The target is a lysophospholipase L1-like esterase from Eubacteriales.

Target sequence: MRYIPWSELRAWVKTHGRCWEQPEMLHFNWSCCGVSLRVRATLVVADFCAACGDEWDGIPDQPGVRKRQNWPWAAVFRAGEETPDRRFQITETQHSQLLFAAQQTDAQTLHVVKLTENAKTRLALRGIWLEGELEQLPEEPPKKRIELVGDSITCGFGNLTDMRDRFFYDADEDAWQAHGPLAARKLGMDWRMISISGICLARRGSLPMDYAMEDLYRYTDYPGQTAEGLQPQLWDFAAAPADYVVINLGTNDSTAAAFEGVPSPTSESFEQDYLRFLGMVRACNGPRTHIICALGSMDHYFFDSICRAVKKHCEETGDFNVSCLKYLRMSPADGFGACGHPSAATHRKMAEELCQHIARLEAGSSC

Starting minibinder sequence: ILDIIERIYNDDDLDDDERKEILKRLGLALVRDGGDEEVGKQLKEAFKKLEEAIENGDDDVEELFEDVFDILASYLEE

Structure prediction before any mutation:
């Protein structure tokens, strides 16, 4: 049994998503961020560092309901498996976690994945305790990559429950089973996520918020790095190019518009805000990335505004490498997740819609 | 797994702080994986006593290591 610190471990792993490093640890705060490692070992124990947040322990506004500590949820998968070997919650700032145990030292590739959201909690890997050996990851053919940009729907908020009236806990969220990651795995693509529950496209005076997606998109991990007292770093889009960027934003902006009433400043500005953000996404990713401007499945209030912004972008810039995708509205027949969010069944249907949309784009381009 | 715990417990090349840290990190991870909250509480309390004894240079460090080992061995034999 020996300890392998991050400074040594980093040479053996592949990171996923918008991670960032210190000499002593890897930070992986976004949903579906994590690492892959290959071992020939009887025991692997992760040395995690974490920061908790708060969550309501029950429905807010009910008598006796109080906040409790909210710790990150993560999972470990064996390569090629859809079901994790372990799905676990971090319980303290320094948390030792069993990743793998076996009686024989057959080679295994493990995927360690954060399942819950950035900004609510933080997670980092300091190293591993190992009984056995590390091996080099096998070289794989290049994969296409999807970047998923969104809010609670993209995160998989409440997707582990089938009860609309049940209040949300982070235990009910599994980003690995959200529609974007499901679609990416069905297509044989890599993915990364930048999403936060409740986030708007742009800042809305009618909602309390620390940031909007347009404030975060260019950065590796604005919430995580600023929480550590660091200057946020720009994400290096060229080092990990996306073939597709899927934007699913506007649901929380429509909530803001509802609070504003008529006239609504958000309703008046949303098309122009979306046009500006689309220009930012294009500038960051370059001309080859196809941008899918999606909305759903909770509401479609701003979908026509999105389509008008896309049309204006295409006409003004000559960039036609953009499309719109309207997800079908949730059906009561599929049930509801926590707080009326998409259920597991709805996420599977949304994943199929995204897969079909991408398949049509790829069939067109092969002409 | 018990064989790995026994090897660490008996390793003459480890000092008291090193042996305690490895047993703590491995032991807590194993009990968490099994979901036994009561054994987890017992184990944390045993490590707290051991850590204090090591820091203070108390005479009972060996007995406290034995307490930790007995909790882990009993748990793993089930």
């Amino acid at each position: 049994m020996r300890y392998i610190p991050w400074s040594e471990l980093r040479a053996w792993v592949k990171t996923h998503g918008r991670c960032w490093e210190q000499p002593e640890m890897l930070h992986f705060n976004w949903s579906c961020c994590g690492v892959s490692l290959r071992v020939r070992a009887t025991l692997v124990v992760a040395d995690f560092c974490a920061a908790c947040g708060d969550e309501w322990d029950g429905i807010p506004d009910q008598p006796g309901v109080r906040k409790r500590q909210n710790w990150p949820w993560a999972a470990v998968f064996r390569a090629g498996e859809e079901t994790p070997d372990r799905r676990f919650q971090i319980t303290e700032t320094q948390h030792s976690q069993l990743l793998f145990a076996a009686q024989q030292t057959d080679a295994q590739t493990l995927h360690v994945v954060k399942l819950t959201e950035n900004a609510k909690t933080r997670l980092a890997l300091r190293g591993i305790w190992l009984e056995g050996e590390l091996e080099q990851l096998p070289e794989e053919p290049p994969k296409k990559r999807i970047e998923l940009v969104g809010d609670s729907i993209t995160c998989g908020f409440g997707n582990l429950t089938d009860m609309r009236d049940r209040f949300f806990y982070d235990a009910d969220e599994d980003a690995w089973q959200a529609h974007g990651p499901l679609a990416a795995r069905k297509l044989g693509m890599d993915w990364r996520m930048i999403s936060i529950s409740g986030i708007c496209l742009a800042r809305r005076g009618s909602l309390p918020m620390d940031y909007a997606m347009e404030d975060l998109y260019r950065y590796t991990d604005y919430p995580g790095q600023t929480a550590e007292g660091l200057q946020p770093q720009l994400w290096d889009f060229a080092a990990a190019p996306a073939d597709y960027v899927v934007i699913n934003l506007g649901t929380n902006d429509s909530t803001a518009a509802a609070f504003e009433g008529v006239p609504s400043p958000t309703s008046e500005s949303f098309e122009q805000d979306y046009l500006r953000f689309l220009g930012m996404v294009r500038a960051c990713n370059g001309p080859r990335t196809h941008i899918i401007c999606a909305l759903g499945s909770m509401d479609h209030y701003f979908f026509d505004s999105i389509c008008r912004a896309v049309k204006k972008h295409c006409e003004e810039t000559g960039d036609f490498n953009v499309s719109c995708l309207k997800y079908l509205r949730m059906s009561p027949a599929d049930g509801f997740g926590a707080c009326g969010h998409p259920s597991a069944a709805t996420h599977r249907k949304m994943a199929e819609e995204l897969c079909q949309h991408i398949a049509r784009l790829e069939a067109g381009s092969s002409c | 797994i018990l064989d790995i715990i026994e090897r660490i417990y008996n390793d003459d090349d480890l000092d008291d702080d090193e042996r305690k840290e490895i047993l703590k990190r491995l032991g807590l991870a194993l009990v968490r994986d099994g979901g036994d909250e009561e054994v987890g509480k017992q184990l944390k309390e045993a490590f707290k006593k051991l850590e204090e004894a090591i820091e203070n240079g108390d005479d009972d460090v060996e007995e406290l290591f034995e307490d930790v080992f007995d909790i882990l061995a009993s748990y793993l034999e089930e």

Every structure and binding outcome here is a computed prediction, and none has been measured.

Should the binder carry I1Y/R7L/D33E, its predicted affinity falls sharply. In the starting design, our incumbent, binder Arg7 in the first helix forms a salt bridge with target Glu131, and binder Asp33 in the second helix forms another with target Arg86. The variant docks differently: its Leu7 lies against target Val45, Ser96 and Gln97, its Tyr1 meets target Met1, and its Glu33 finds no lasting partner. Losing both bridges may explain the shift, though we cannot separate the three replacements.

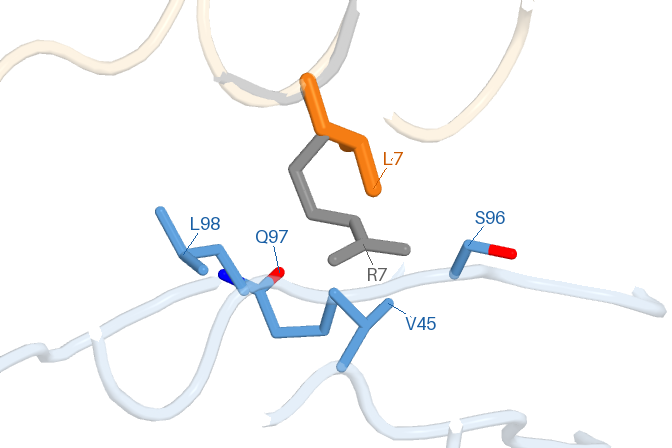
R7L, with the old binder laid onto the new pose, shows the old side chain in gray, the new in orange, and target Val45, Ser96, Gln97 and Leu98 in blue. Here and below, any dashes link polar atoms that lie close in one sampled model; some don't hold up in repeat predictions, and the text doesn't count them.

The variant I8L/D33I is predicted to bind far more loosely than the incumbent. Binder Ile8 normally rests on target Met1, while Asp33 touches target Leu98 as well as pairing with Arg86. The variant cannot be placed reliably, so we have no new contacts to inspect. Isoleucine cannot form a salt bridge, which makes D33I a reasonable suspect.

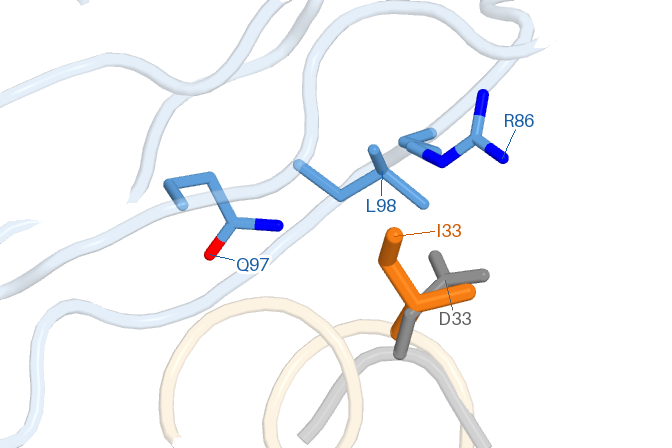
D33I is overlaid on the incumbent's pose beside target Arg86, Gln97 and Leu98.

The model says R7Y greatly weakens the interface, and it finds no convincing way to dock the variant. This time the replacement stands alone. Tyrosine has no positive charge to offer target Glu131, so we can infer that the bridge from binder Arg7 helps anchor the first helix.

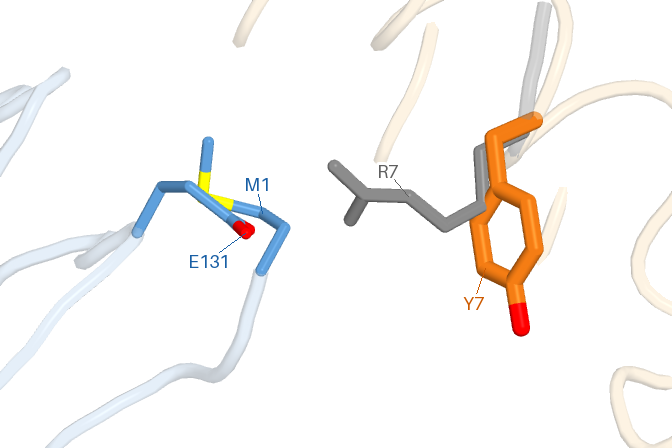
R7Y is overlaid on the incumbent's pose beside target Met1 and Glu131.

With L26V in place, the binder is predicted to outbind the incumbent. Leu26, in its second helix, lies against target Met1, Leu43 and Val45. Valine keeps the Met1 contact and trades the others for target Trp129. Perhaps a shorter side chain, still hydrophobic, lets the helix settle more comfortably on the target's strands. This variant becomes the incumbent.

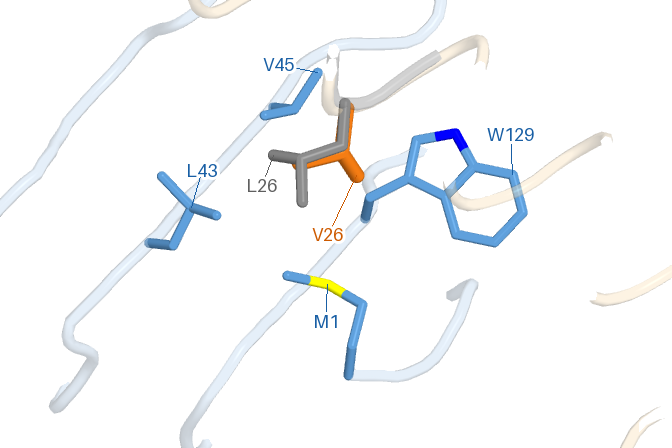
L26V is shown among target Met1, Leu43, Val45 and Trp129.

In the presence of I22A/R25H/G40L, modelled binding is enhanced. Binder Ala22 still touches target Trp129, as isoleucine did. Binder His25 gives up arginine's hydrogen bond to target Gln94 and makes one to Ser96, while staying against Trp129. Position 40, in the binder's third helix, has no stable contact before or after. Less bulk around the tryptophan may help, but no single replacement can take the credit. All three carry forward.

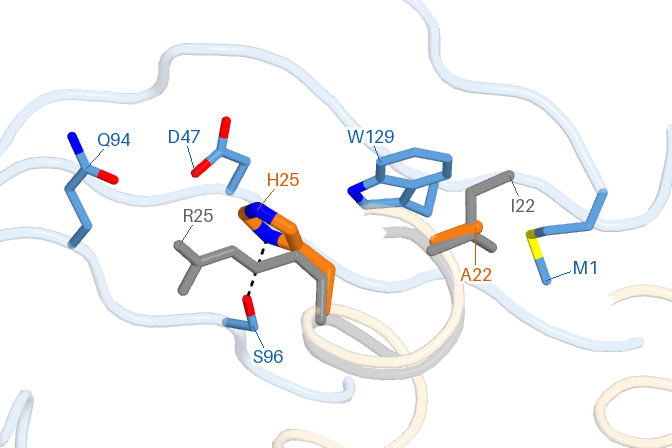
R25H and I22A are shown with target Met1, Asp47, Gln94, Ser96 and Trp129.

Should the binder carry E66K, its affinity is expected to hold about steady. Position 66 is in the binder's fourth helix, and neither glutamate nor lysine engages the target, which probably explains why even a charge reversal matters so little. The incumbent keeps Glu66.

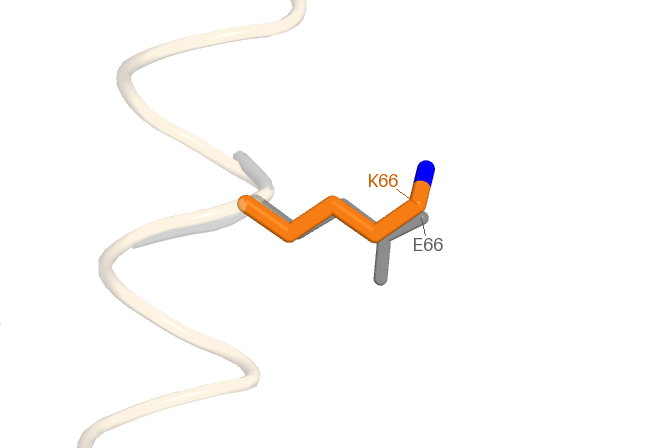
E66K is shown with no target residue near enough to draw.

For E21R/A29F/R32Y, the prediction is a much looser binder, with no dependable docking. All three replacements fall in the second helix. The incumbent's Glu21 only grazes target Trp129, but its Ala29 nestles among target Val45, Ser96, Gln97 and Leu98. Its Arg32 bridges to target Glu92, leans on His95 and hydrogen bonds to the Ser96 backbone. Crowding at 29 and the lost charge at 32 are both plausible causes.

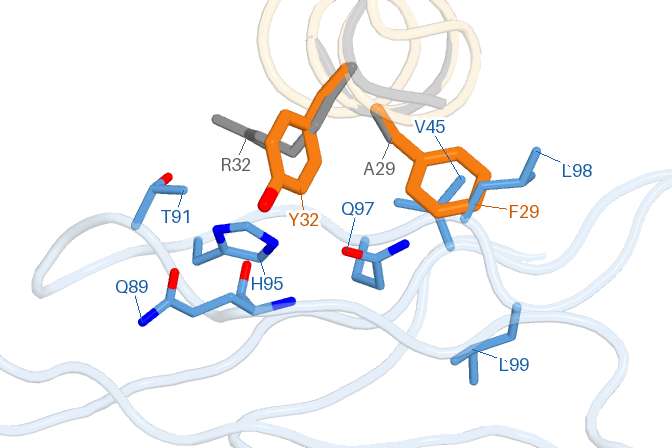
A29F and R32Y are overlaid on the incumbent's pose near target Val45, His95, Gln97 and Leu98.

The model says E21L weakens the interface. Binder Leu21 makes fuller contact with target Trp129 than glutamate does, and binder His25 gains a backbone hydrogen bond with target Ser96. These look like gains, so the contacts do not explain the result. The incumbent stays.

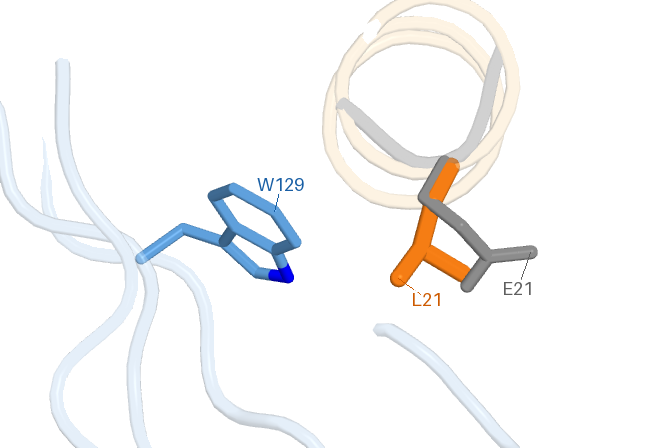
E21L is shown beside target Trp129.

With A29S in place, the binder is predicted to fall far short of the incumbent. Serine touches the same target residues, Val45, Ser96, Gln97 and Leu98, and binder His25 even picks up target Asp47. Why should one hydroxyl cost so much? A likely reason is that this snug site strips it of water without supplying a hydrogen bond in return.

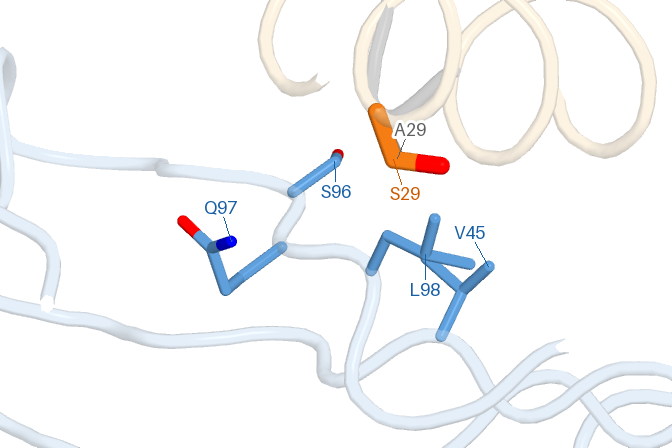
A29S is shown among target Val45, Ser96, Gln97 and Leu98.

In the presence of A29F, computed binding is greatly diminished, and no reliable placement emerges. We saw this replacement in company earlier, and now we see that it suffices for a large loss. A phenyl ring presumably cannot fit where the binder's alanine methyl meets the target's strands.

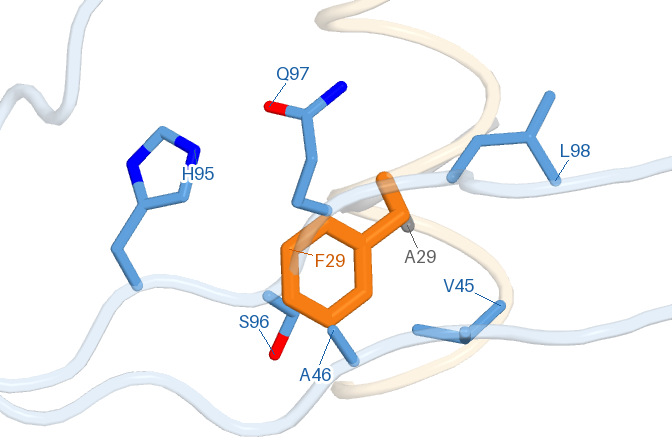
A29F is overlaid on the incumbent's pose near target Val45, Ser96, Gln97 and Leu98.

Should the binder carry E21M/A22I, its predicted affinity falls. Both new side chains lie against target Trp129, where the incumbent has a glancing Glu21 and a compact Ala22. Extra hydrophobic bulk here seems unhelpful, although we cannot tell whether losing the acid or restoring the isoleucine is responsible.

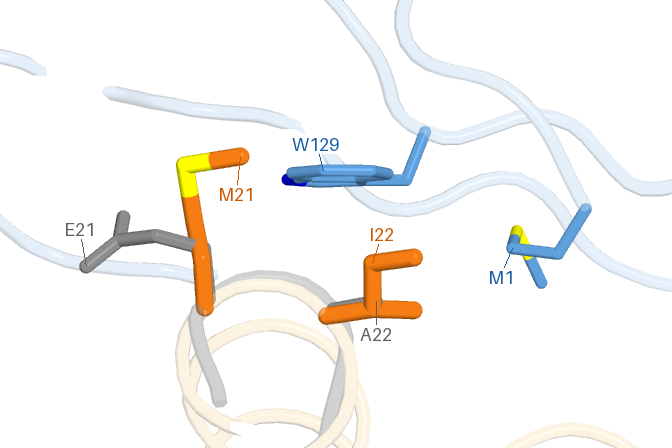
A22I and E21M are shown with target Met1 and Trp129.

The variant E21Q/A29K comes out far looser than the incumbent in the prediction, with no trustworthy arrangement on the target. Glutamine removes the binder's charge beside target Trp129, while lysine puts a long, charged side chain where alanine fits against target Val45 and Leu98. Given the serine and phenylalanine results, A29K is the likelier cause.

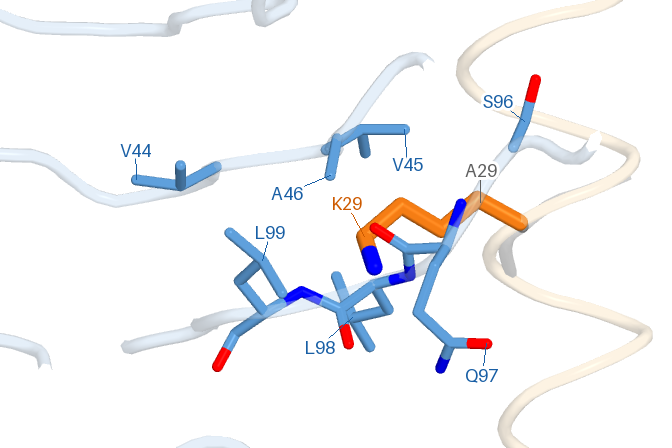
A29K is overlaid on the incumbent's pose near target Val45, Ser96, Gln97 and Leu98.

The model says K20Q/R32N/K41A severely weakens the interface. Binder positions 20 and 41 have no lasting target contact in either design. Binder Asn32 merely brushes target His95 and Gln97, having lost arginine's bridge to Glu92 and its hydrogen bond to the Ser96 backbone. That points to a need for reach and positive charge, though R32N is not tested alone.

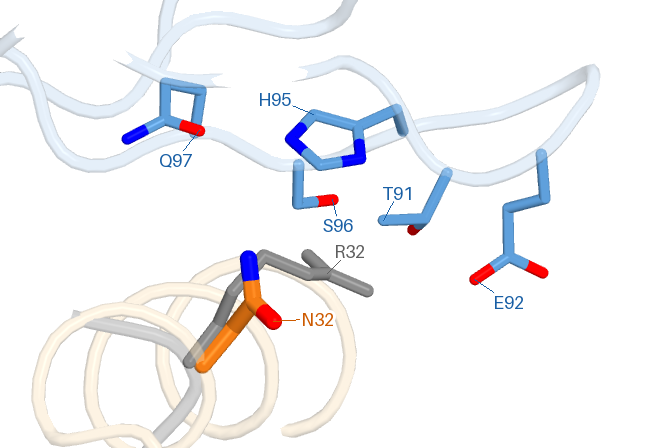
R32N is shown with target Thr91, Glu92, His95, Ser96 and Gln97.

With E21D in place, the binder is expected to roughly match the incumbent. Aspartate rests against target Trp129, which glutamate only skims. Leucine and methionine make that contact too, in variants that fare worse, so keeping the negative charge may matter more than touching the ring. Glu21 stays.

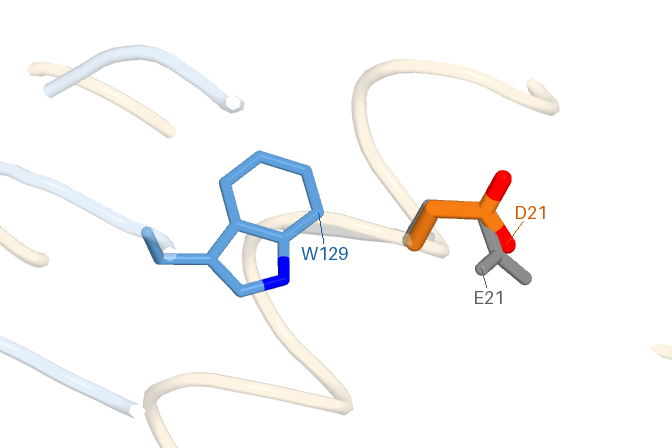
E21D is shown beside target Trp129.

In the presence of H25Y, predicted binding is diminished. Binder Tyr25 still lies against target Ser96 and Trp129, but histidine's hydrogen bond to Ser96 gives way to a backbone one, plus a bond to target Gln94. Arginine also reached Gln94 in an earlier, less favored design. The compact histidine may simply fit better.

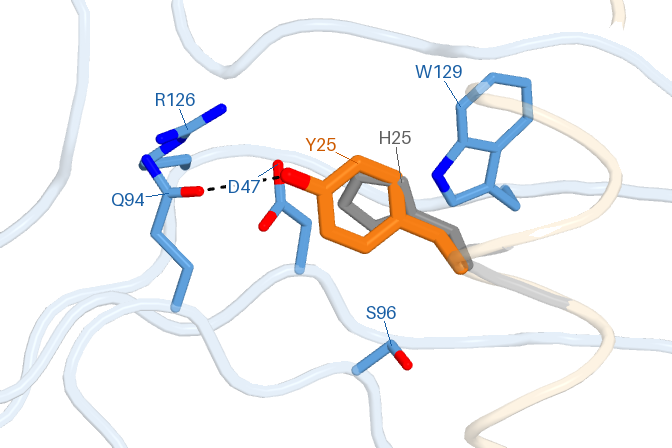
H25Y is shown with target Asp47, Gln94, Ser96, Arg126 and Trp129.

Should the binder carry I1M/E78Q, its predicted affinity rises. Binder Ile1 hardly reaches target Thr42, Leu43 and Ala101, whereas the longer, flexible methionine settles onto Leu43. Binder His25 also gains contact with target Asp47. Position 78, at the binder's other end, has no steady partner either way, so methionine is the likelier contributor, though we cannot isolate it. Both replacements carry forward.

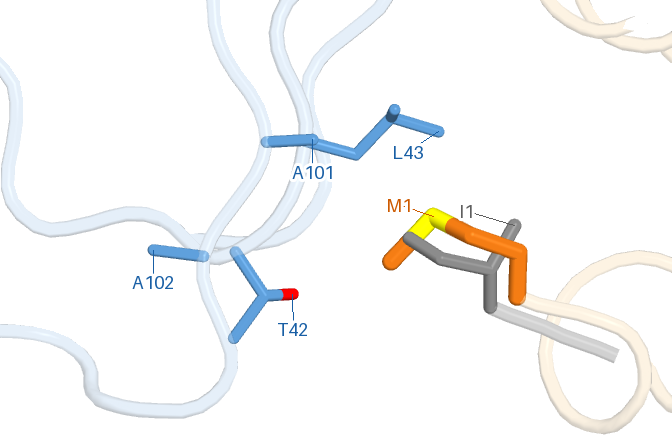
I1M is shown with target Thr42, Leu43, Ala101 and Ala102.

That makes I1M/I22A/R25H/L26V/G40L/E78Q the best design overall, with a confidently modelled interface and far better predicted binding than the start.

Final sequence: MLDIIERIYNDDDLDDDERKEALKHVGLALVRDGGDEEVLKQLKEAFKKLEEAIENGDDDVEELFEDVFDILASYLEQ

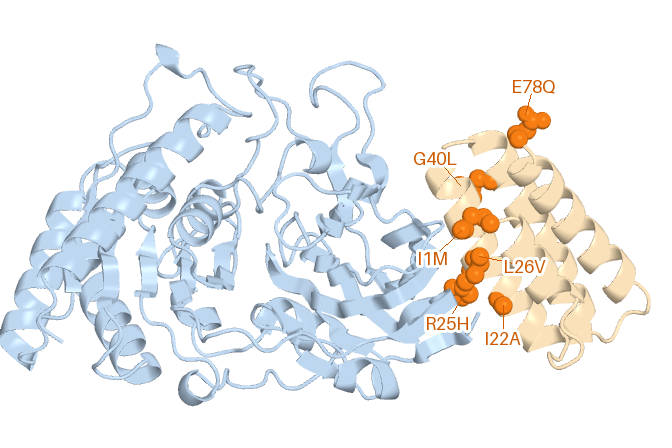
The whole final complex shows the target in pale blue, the binder in pale orange, and side chains that differ from the start as orange spheres.

So what does this target want? The predictions favor a binder whose second helix lies across the target's strands with compact side chains in the middle. That means alanine at 29 above all, valine at 26 against target Met1 and Trp129, and histidine at 25, which in the final model hydrogen bonds to both Ser96 and Trp129. Binder Ala22 and an acid at 21 suit the edge by that tryptophan. The binder's Met1, Ile4, Ile8 and Leu30 add hydrophobic contact with the target's Leu43, Met1 and Leu98.

Around that core, the predictions favor keeping the salt bridges: binder Arg7 to target Glu131, binder Arg32 and Lys44 to target Glu92, and binder Asp33 to target Arg86. Of these, only Arg7 is tested alone. They disfavor removing the charges at binder positions 7, 32 and 33, putting anything larger or more polar at 29, swapping histidine for tyrosine at 25, or making 21 hydrophobic, even when doing so adds contact.